# Substitutions in a minibinder against a Myxococcia SRPBCC family protein

The binder covers a largely nonpolar surface on its target, an SRPBCC family protein from Myxococcia. Helices rich in leucine, valine and methionine form most of this patch, together with a loop bearing proline and leucine, and arginines lie among them. The binder is a helical miniprotein of 86 residues.

Target sequence: MTITVHAEARIARPVDVVFALAAGRTANLARFFMGHKPLIPAISSATLVGRDDPPVAGTLRDVALSDGTSIQERVLAFEAPRLHRYDMAKMNLLQRALCSNMVSEWRFEPDGEGASRVTWEYAIHERGLVGRMLGPMVARQFQRAMQSCLDNIGRAALAG

Starting binder sequence: MSDDDLDFADFFDDLTDEEEEALFALGVEIQRGIEEEGRLLTDADFDAFEAFVDSLPPEKREPNRRKLERYREMAKRQAEEARRRR

In silico complex, binder last:
Amino acid sequence: MTITVHAEARIARPVDVVFALAAGRTANLARFFMGHKPLIPAISSATLVGRDDPPVAGTLRDVALSDGTSIQERVLAFEAPRLHRYDMAKMNLLQRALCSNMVSEWRFEPDGEGASRVTWEYAIHERGLVGRMLGPMVARQFQRAMQSCLDNIGRAALAG
Amino acid sequence: MSDDDLDFADFFDDLTDEEEEALFALGVEIQRGIEEEGRLLTDADFDAFEAFVDSLPPEKREPNRRKLERYREMAKRQAEEARRRR
């Protein structure tokens, strides 16, 4: 079974500005992804493995989380300024309790003059009955964390 | 309605932060056992989840207990299927 978690926002800045904050060369999602208590940790750092940027399909990213654990993401697509997709190369124990894989996808589209629509979806592929029991609770909190992250990106984009 | 049509939207959906943390810690420990032992969920695992449900305020117990019972039956079927495939 797959759980889909969705967040979106309209940001009154061009797509290239918004993409640069979320996924670009100097992007650091640790600025924006603050998690959601009690279950969703914040991102403490995110670092490309062996490359500075831009990432390509197959690029790995080490992500440290505020709960003291770490994960590793694998880029599946990086098509500036429109698309960034990645899944998990290494999951922590909490993720493994929920799922066999998670796939993240960011889409950035123009939405009128000088504005963007950002869509962020996670597809969470449940591992088994533990994931089915815990999944809805975690998905609700994860959605809130994702939406809060988009709101933070929007504020940063507008601030200049 | 089959077990495949289970609505998971409200399973453990009205827990406090403390209750959610406890449930998650339980799930993580069970997952650790599954990975270390190469095993499926057992009756002991479900007994632990039932103890968690029993620790909740009375108004939260019945809805979650009913769903947990359905999951236990699904786990029994999965275990029987795995044995037949071996």

All structures and binding outcomes here are computed by a model rather than measured. Each candidate is made from, and compared with, the best design so far, called the reference.

## 1. D13T and E20K

Binder Asp13, in a loop, grazes target Arg140, while Glu20, in the binder's first helix, rests on target Met137 and hydrogen-bonds to Gln141. Predicted binding is essentially unchanged, and the starting design remains the reference.

Thr13 makes no stable contact, and Lys20 lies against target Pro38 and Met137. The added packing may offset the lost hydrogen bond.

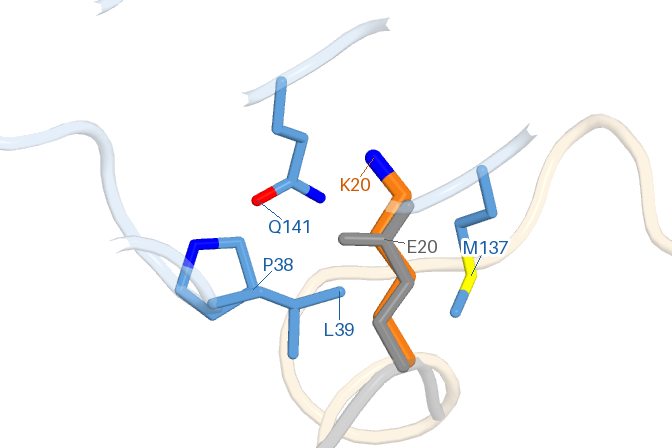
E20K with target Pro38, Leu39, Met137 and Gln141; the old side chain is gray, the new one orange and target residues blue. Throughout, dashed lines are the polar contacts of just the one model drawn; a bond that most other predictions lack is treated as absent in the text.

## 2. E20L and F24I

Binder Glu20 meets target Met137 and Gln141; a helical turn away, Phe24 sits among target Leu39, Leu94, Leu134, Met137 and Val138. Predicted binding is improved, and this candidate becomes the reference.

Leu20 covers target Pro38, Leu39 and Met137, while Ile24 keeps the phenylalanine's partners except Leu94. Branched aliphatic side chains plausibly suit this nonpolar patch, although neither substitution can be credited alone.

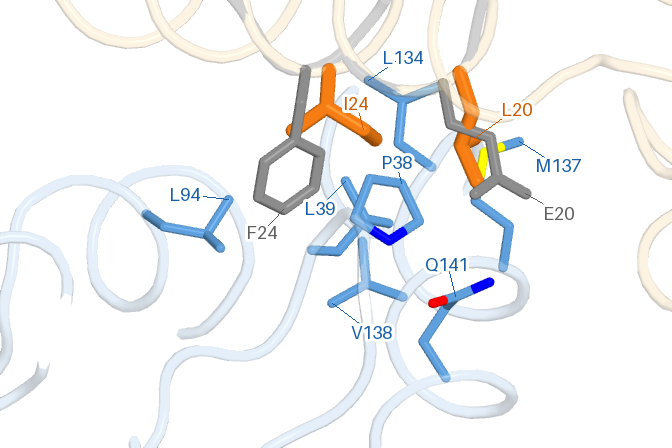
E20L and F24I with target Pro38, Leu39, Leu94, Leu134, Met137, Val138 and Gln141.

## 3. A9V

Binder Ala9, in a loop, hydrogen-bonds through its backbone to target Arg140. The candidate comes out about level in the prediction and is not kept.

Val9 loses that bond and only brushes target Pro136, suggesting that the bond is dispensable or compensated elsewhere.

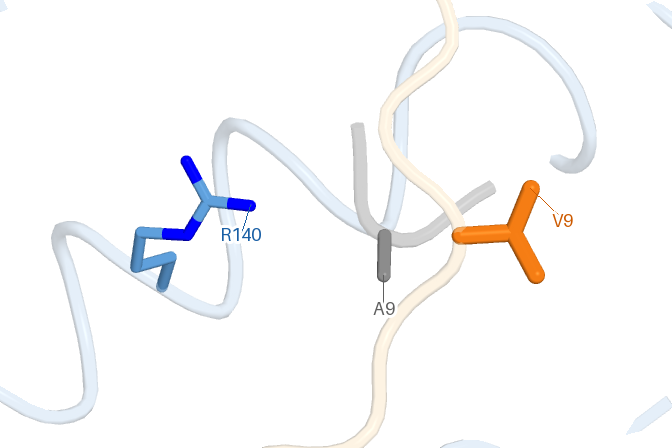
A9V with target Arg140.

## 4. L41F

From the loop after the binder's first helix, Leu41 lies against target Leu129 and Val130. Predicted binding is about the same, so leucine stays.

Phe41 meets the same residues. Either hydrophobic side chain appears adequate, with no evident benefit from the ring.

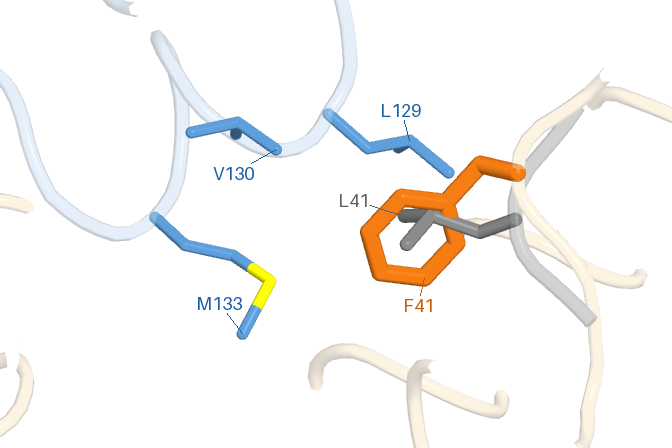
L41F with target Leu129, Val130 and Met133.

## 5. L20E and Y71F

Binder Leu20 contacts target Pro38, Leu39 and Met137, and Tyr71, in the binder's third helix, contacts target Leu129 and Met133. The candidate is inferior by the score and is set aside.

Phe71 keeps the tyrosine's partners. Glu20 forms a salt bridge with target Arg140 but leaves Pro38 and Leu39. Lost nonpolar coverage is a likely cause, though the two substitutions are not separated.

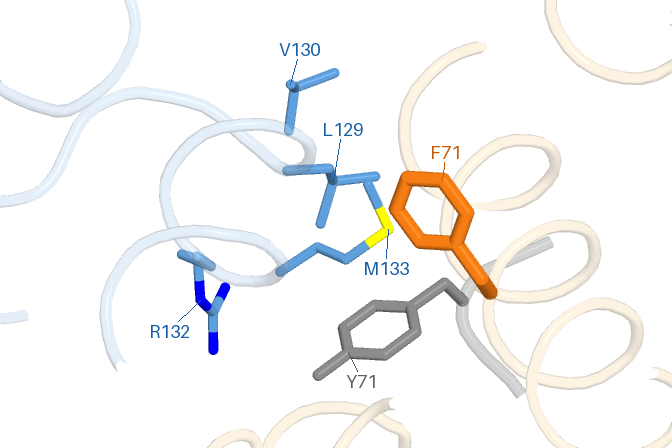
Y71F with target Leu129, Val130, Arg132 and Met133.

## 6. G27N and L68V

In the binder's first helix, Gly27 lightly touches target Val130 and Leu134; in its third, Leu68 rests on target Met133. Predicted binding is greatly reduced, and the reference stands.

Asn27 presses against target Leu134, while Val68 has no lasting target contact. A polar amide crowded against a nonpolar surface, a shorter reach toward Met133, or both could be responsible.

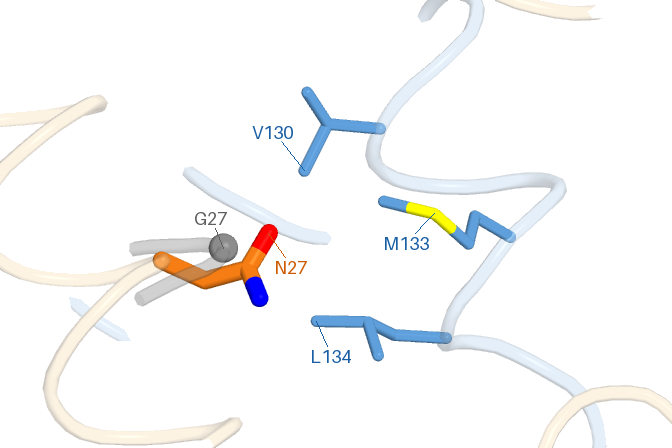
G27N with target Val130, Met133 and Leu134.

## 7. L41R and L68D

Binder Leu41 covers target Leu129 and Val130, and binder Leu68 meets target Met133. This pair comes out far behind in the prediction and is dropped.

Arg41 only skims the leucine's former partners, and Asp68 loses steady contact. Both substitutions replace hydrophobic packing with a charged group, which is probably costly to shield from water here.

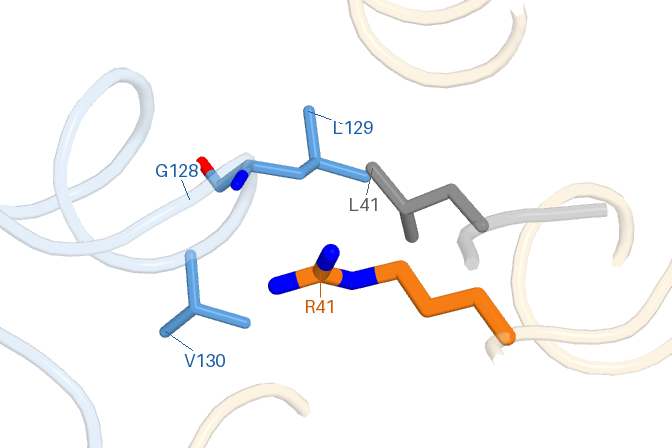
L41R with target Gly128, Leu129 and Val130.

## 8. Y71A

The ring of binder Tyr71 lies on target Leu129 and Met133. The candidate comes out ahead in the prediction, and Y71A is carried forward.

Ala71 retains only Met133, while the backbone of binder Leu6 gains a hydrogen bond to target Arg132. Removing the ring may give the binder's N-terminal loop room to settle against the target.

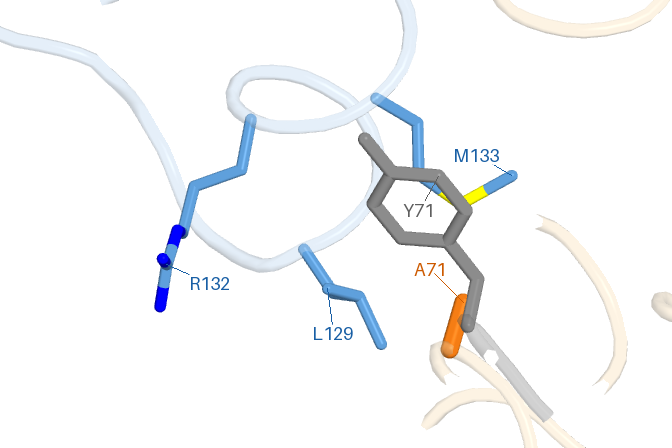
Y71A with target Leu129, Arg132 and Met133.

## 9. E35K and F49Y

Glu35, in the binder's first helix, forms a salt bridge with target Arg127, and Phe49, in its second, contacts target Met133. Predicted binding is reduced, so neither substitution is kept.

Lys35 loses the salt bridge and sits near the like charge of target Arg96, whereas Tyr49 still meets Met133. Repulsion is a plausible explanation, but the added hydroxyl may also contribute.

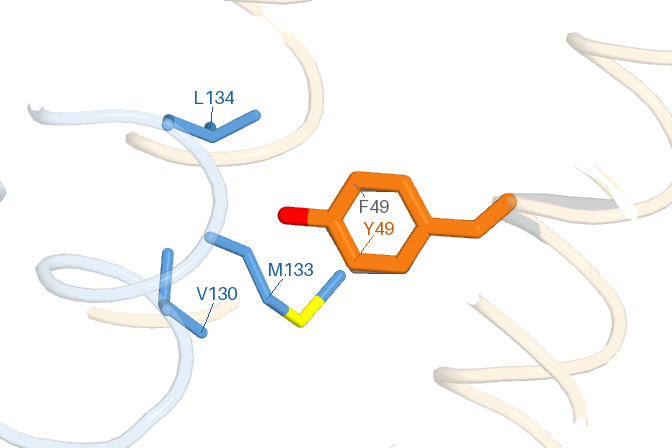
F49Y with target Val130, Met133 and Leu134.

## 10. F8N and L20W

Phe8, in the binder's N-terminal loop, lies across target Arg132 and Met133, while binder Leu20 touches target Pro38 and Met137. By the score, the candidate is far inferior, and the reference is retained.

Asn8 has no stable contact, and Trp20, despite its size, keeps only Met137. The loop probably loses an anchor, and tryptophan may fit poorly where leucine sat.

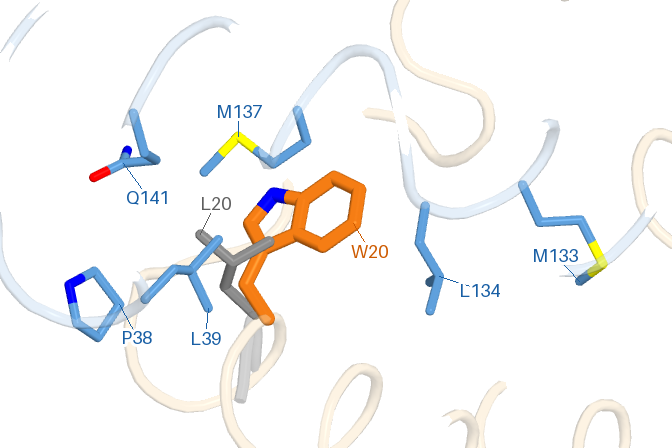
L20W with target Pro38, Leu39, Met133, Leu134, Met137 and Gln141.

## 11. F8W and I30T

Binder Phe8 contacts target Arg132 and Met133, and Ile30, in the binder's first helix, grazes target Val130. The prediction places this candidate behind the reference, which stays.

Trp8 keeps Arg132 but loses Met133, and Thr30 remains marginal to the interface. The larger ring may seat less well, or threonine may weaken the binder's own helix.

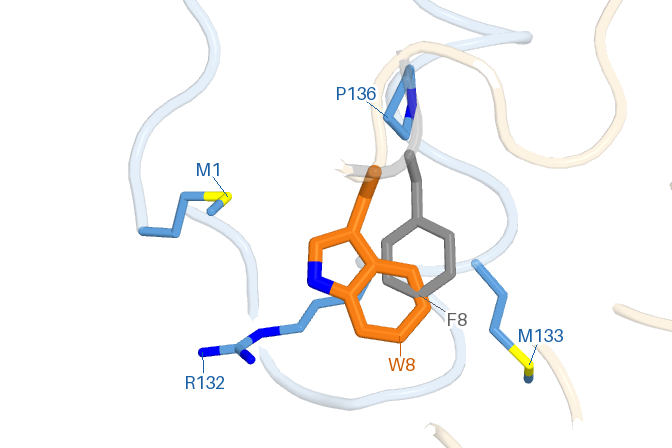
F8W with target Met1, Arg132, Met133 and Pro136.

## 12. L20F and I24R

Binder Leu20 meets target Pro38 and Met137, and binder Ile24 nestles among target Leu39, Leu134, Met137 and Val138. Predicted binding is sharply reduced, and both substitutions are discarded.

Phe20 keeps the leucine's partners and adds Leu39. Arg24 contacts target Leu39 and Leu94 but abandons Leu134, Met137 and Val138. A charge in this hydrophobic cluster is the likelier cause, although it is not tested alone.

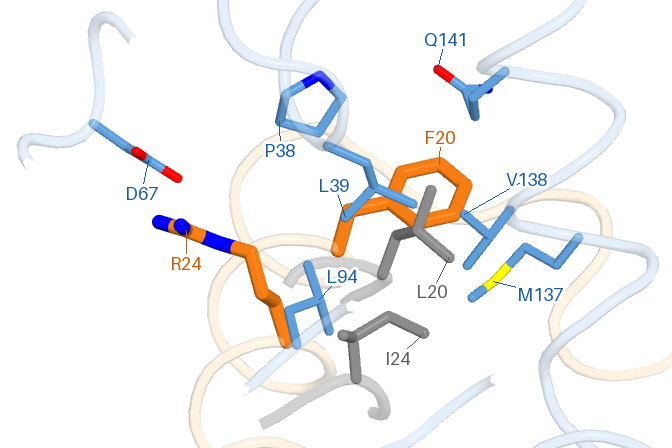
L20F and I24R with target Pro38, Leu39, Asp67, Leu94, Met137, Val138 and Gln141.

## 13. D13T and R32Q

Binder Asp13 brushes target Arg140, and Arg32, in the binder's first helix, just reaches target Leu93. The candidate is superior by the score and becomes the reference.

Thr13 remains peripheral, while Gln32 settles onto Leu93 and binder Gln31 gains hydrogen bonds to the backbone of target Ala97 and Arg127. Removing a positive charge near an arginine-rich surface may let the helix seat more closely. D13T gave no gain alongside E20K, which hints at R32Q without isolating it.

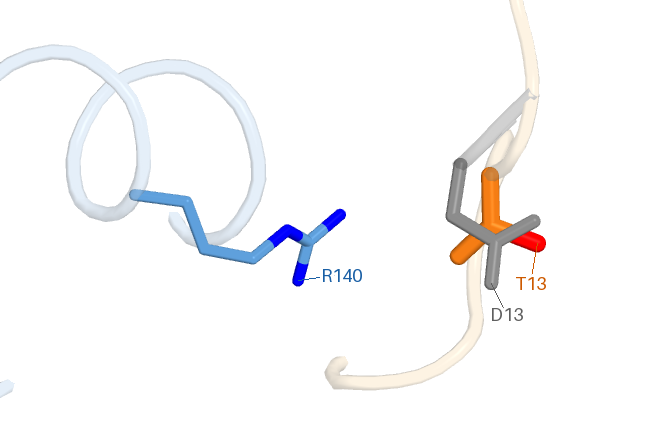
D13T with target Arg140.

## 14. L41A and F46Y

Binder Leu41 rests on target Leu129 and Val130, and Phe46, in the binder's second helix, skims Leu129. The candidate falls far behind in the prediction and is not adopted.

Tyr46 now lies against Leu129, but Ala41 scarcely reaches it and loses Val130. Binder Gln31 also loses its hydrogen bonds to the target backbone. Together with candidates 4 and 7, this suggests that position 41 needs hydrophobic bulk.

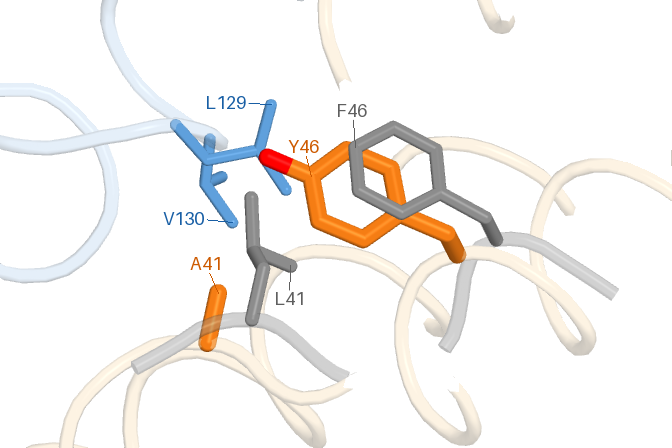
L41A and F46Y with target Leu129 and Val130.

## 15. D3E and A71Y

Asp3, in the binder's N-terminal loop, has no stable target contact, and binder Ala71 lightly touches target Leu129 and Met133. Predicted binding is reduced, leaving the reference in place.

Glu3 grazes target Arg132. Tyr71 contacts target Leu129, Arg132 and Met133, while binder Phe8 loses Leu129 and Met133. The two rings may compete for one surface, consistent with the predicted gain from Y71A alone.

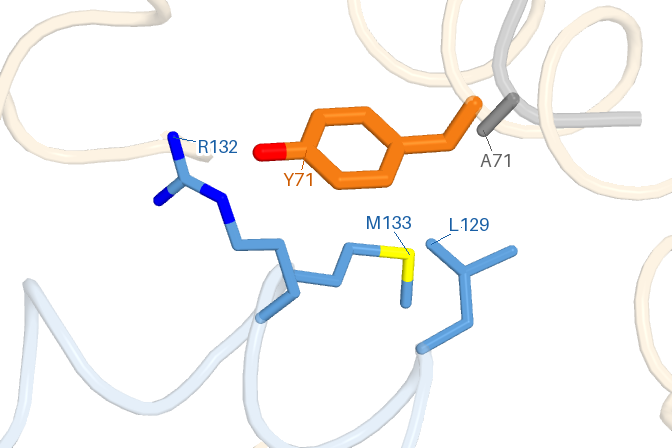
A71Y with target Leu129, Arg132 and Met133.

## Final design and interface preferences

Candidate 13 is the best design overall. It carries D13T, E20L, F24I, R32Q and Y71A, its predicted binding is greatly improved over the start, and its interface is modelled with confidence.

Final binder sequence: MSDDDLDFADFFTDLTDEELEALIALGVEIQQGIEEEGRLLTDADFDAFEAFVDSLPPEKREPNRRKLERAREMAKRQAEEARRRR

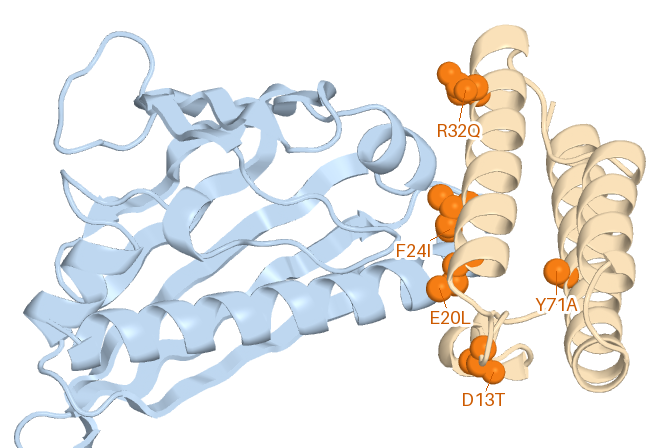
The final complex, with the target pale blue, the binder pale orange and side chains that differ from the start as orange spheres.

The predictions favor a hydrophobic face of well-fitted side chains. Aliphatic residues at binder positions 20, 23 and 24 cover target Pro38, Leu39, Leu134, Met137 and Val138, while binder Val28 covers target Leu93, Leu94 and Ala97. Binder Phe8, Phe11, Phe12 and Phe49 gather along the target helix bearing Met133. Position 41 accepts leucine or phenylalanine, and position 71 fares better with alanine than with tyrosine. At the polar edge, the favored design has neutral Gln32 on target Leu93, Gln31 bonded to the target backbone and Glu35 paired with target Arg127.

The evidence on what to avoid comes mostly from paired substitutions and is less certain. In the binder, the predictions disfavor charge at positions 20, 24, 41 and 68, lysine at 35, shorter side chains at 41 and 68, asparagine at 8 or 27, and tryptophan at 8 or 20.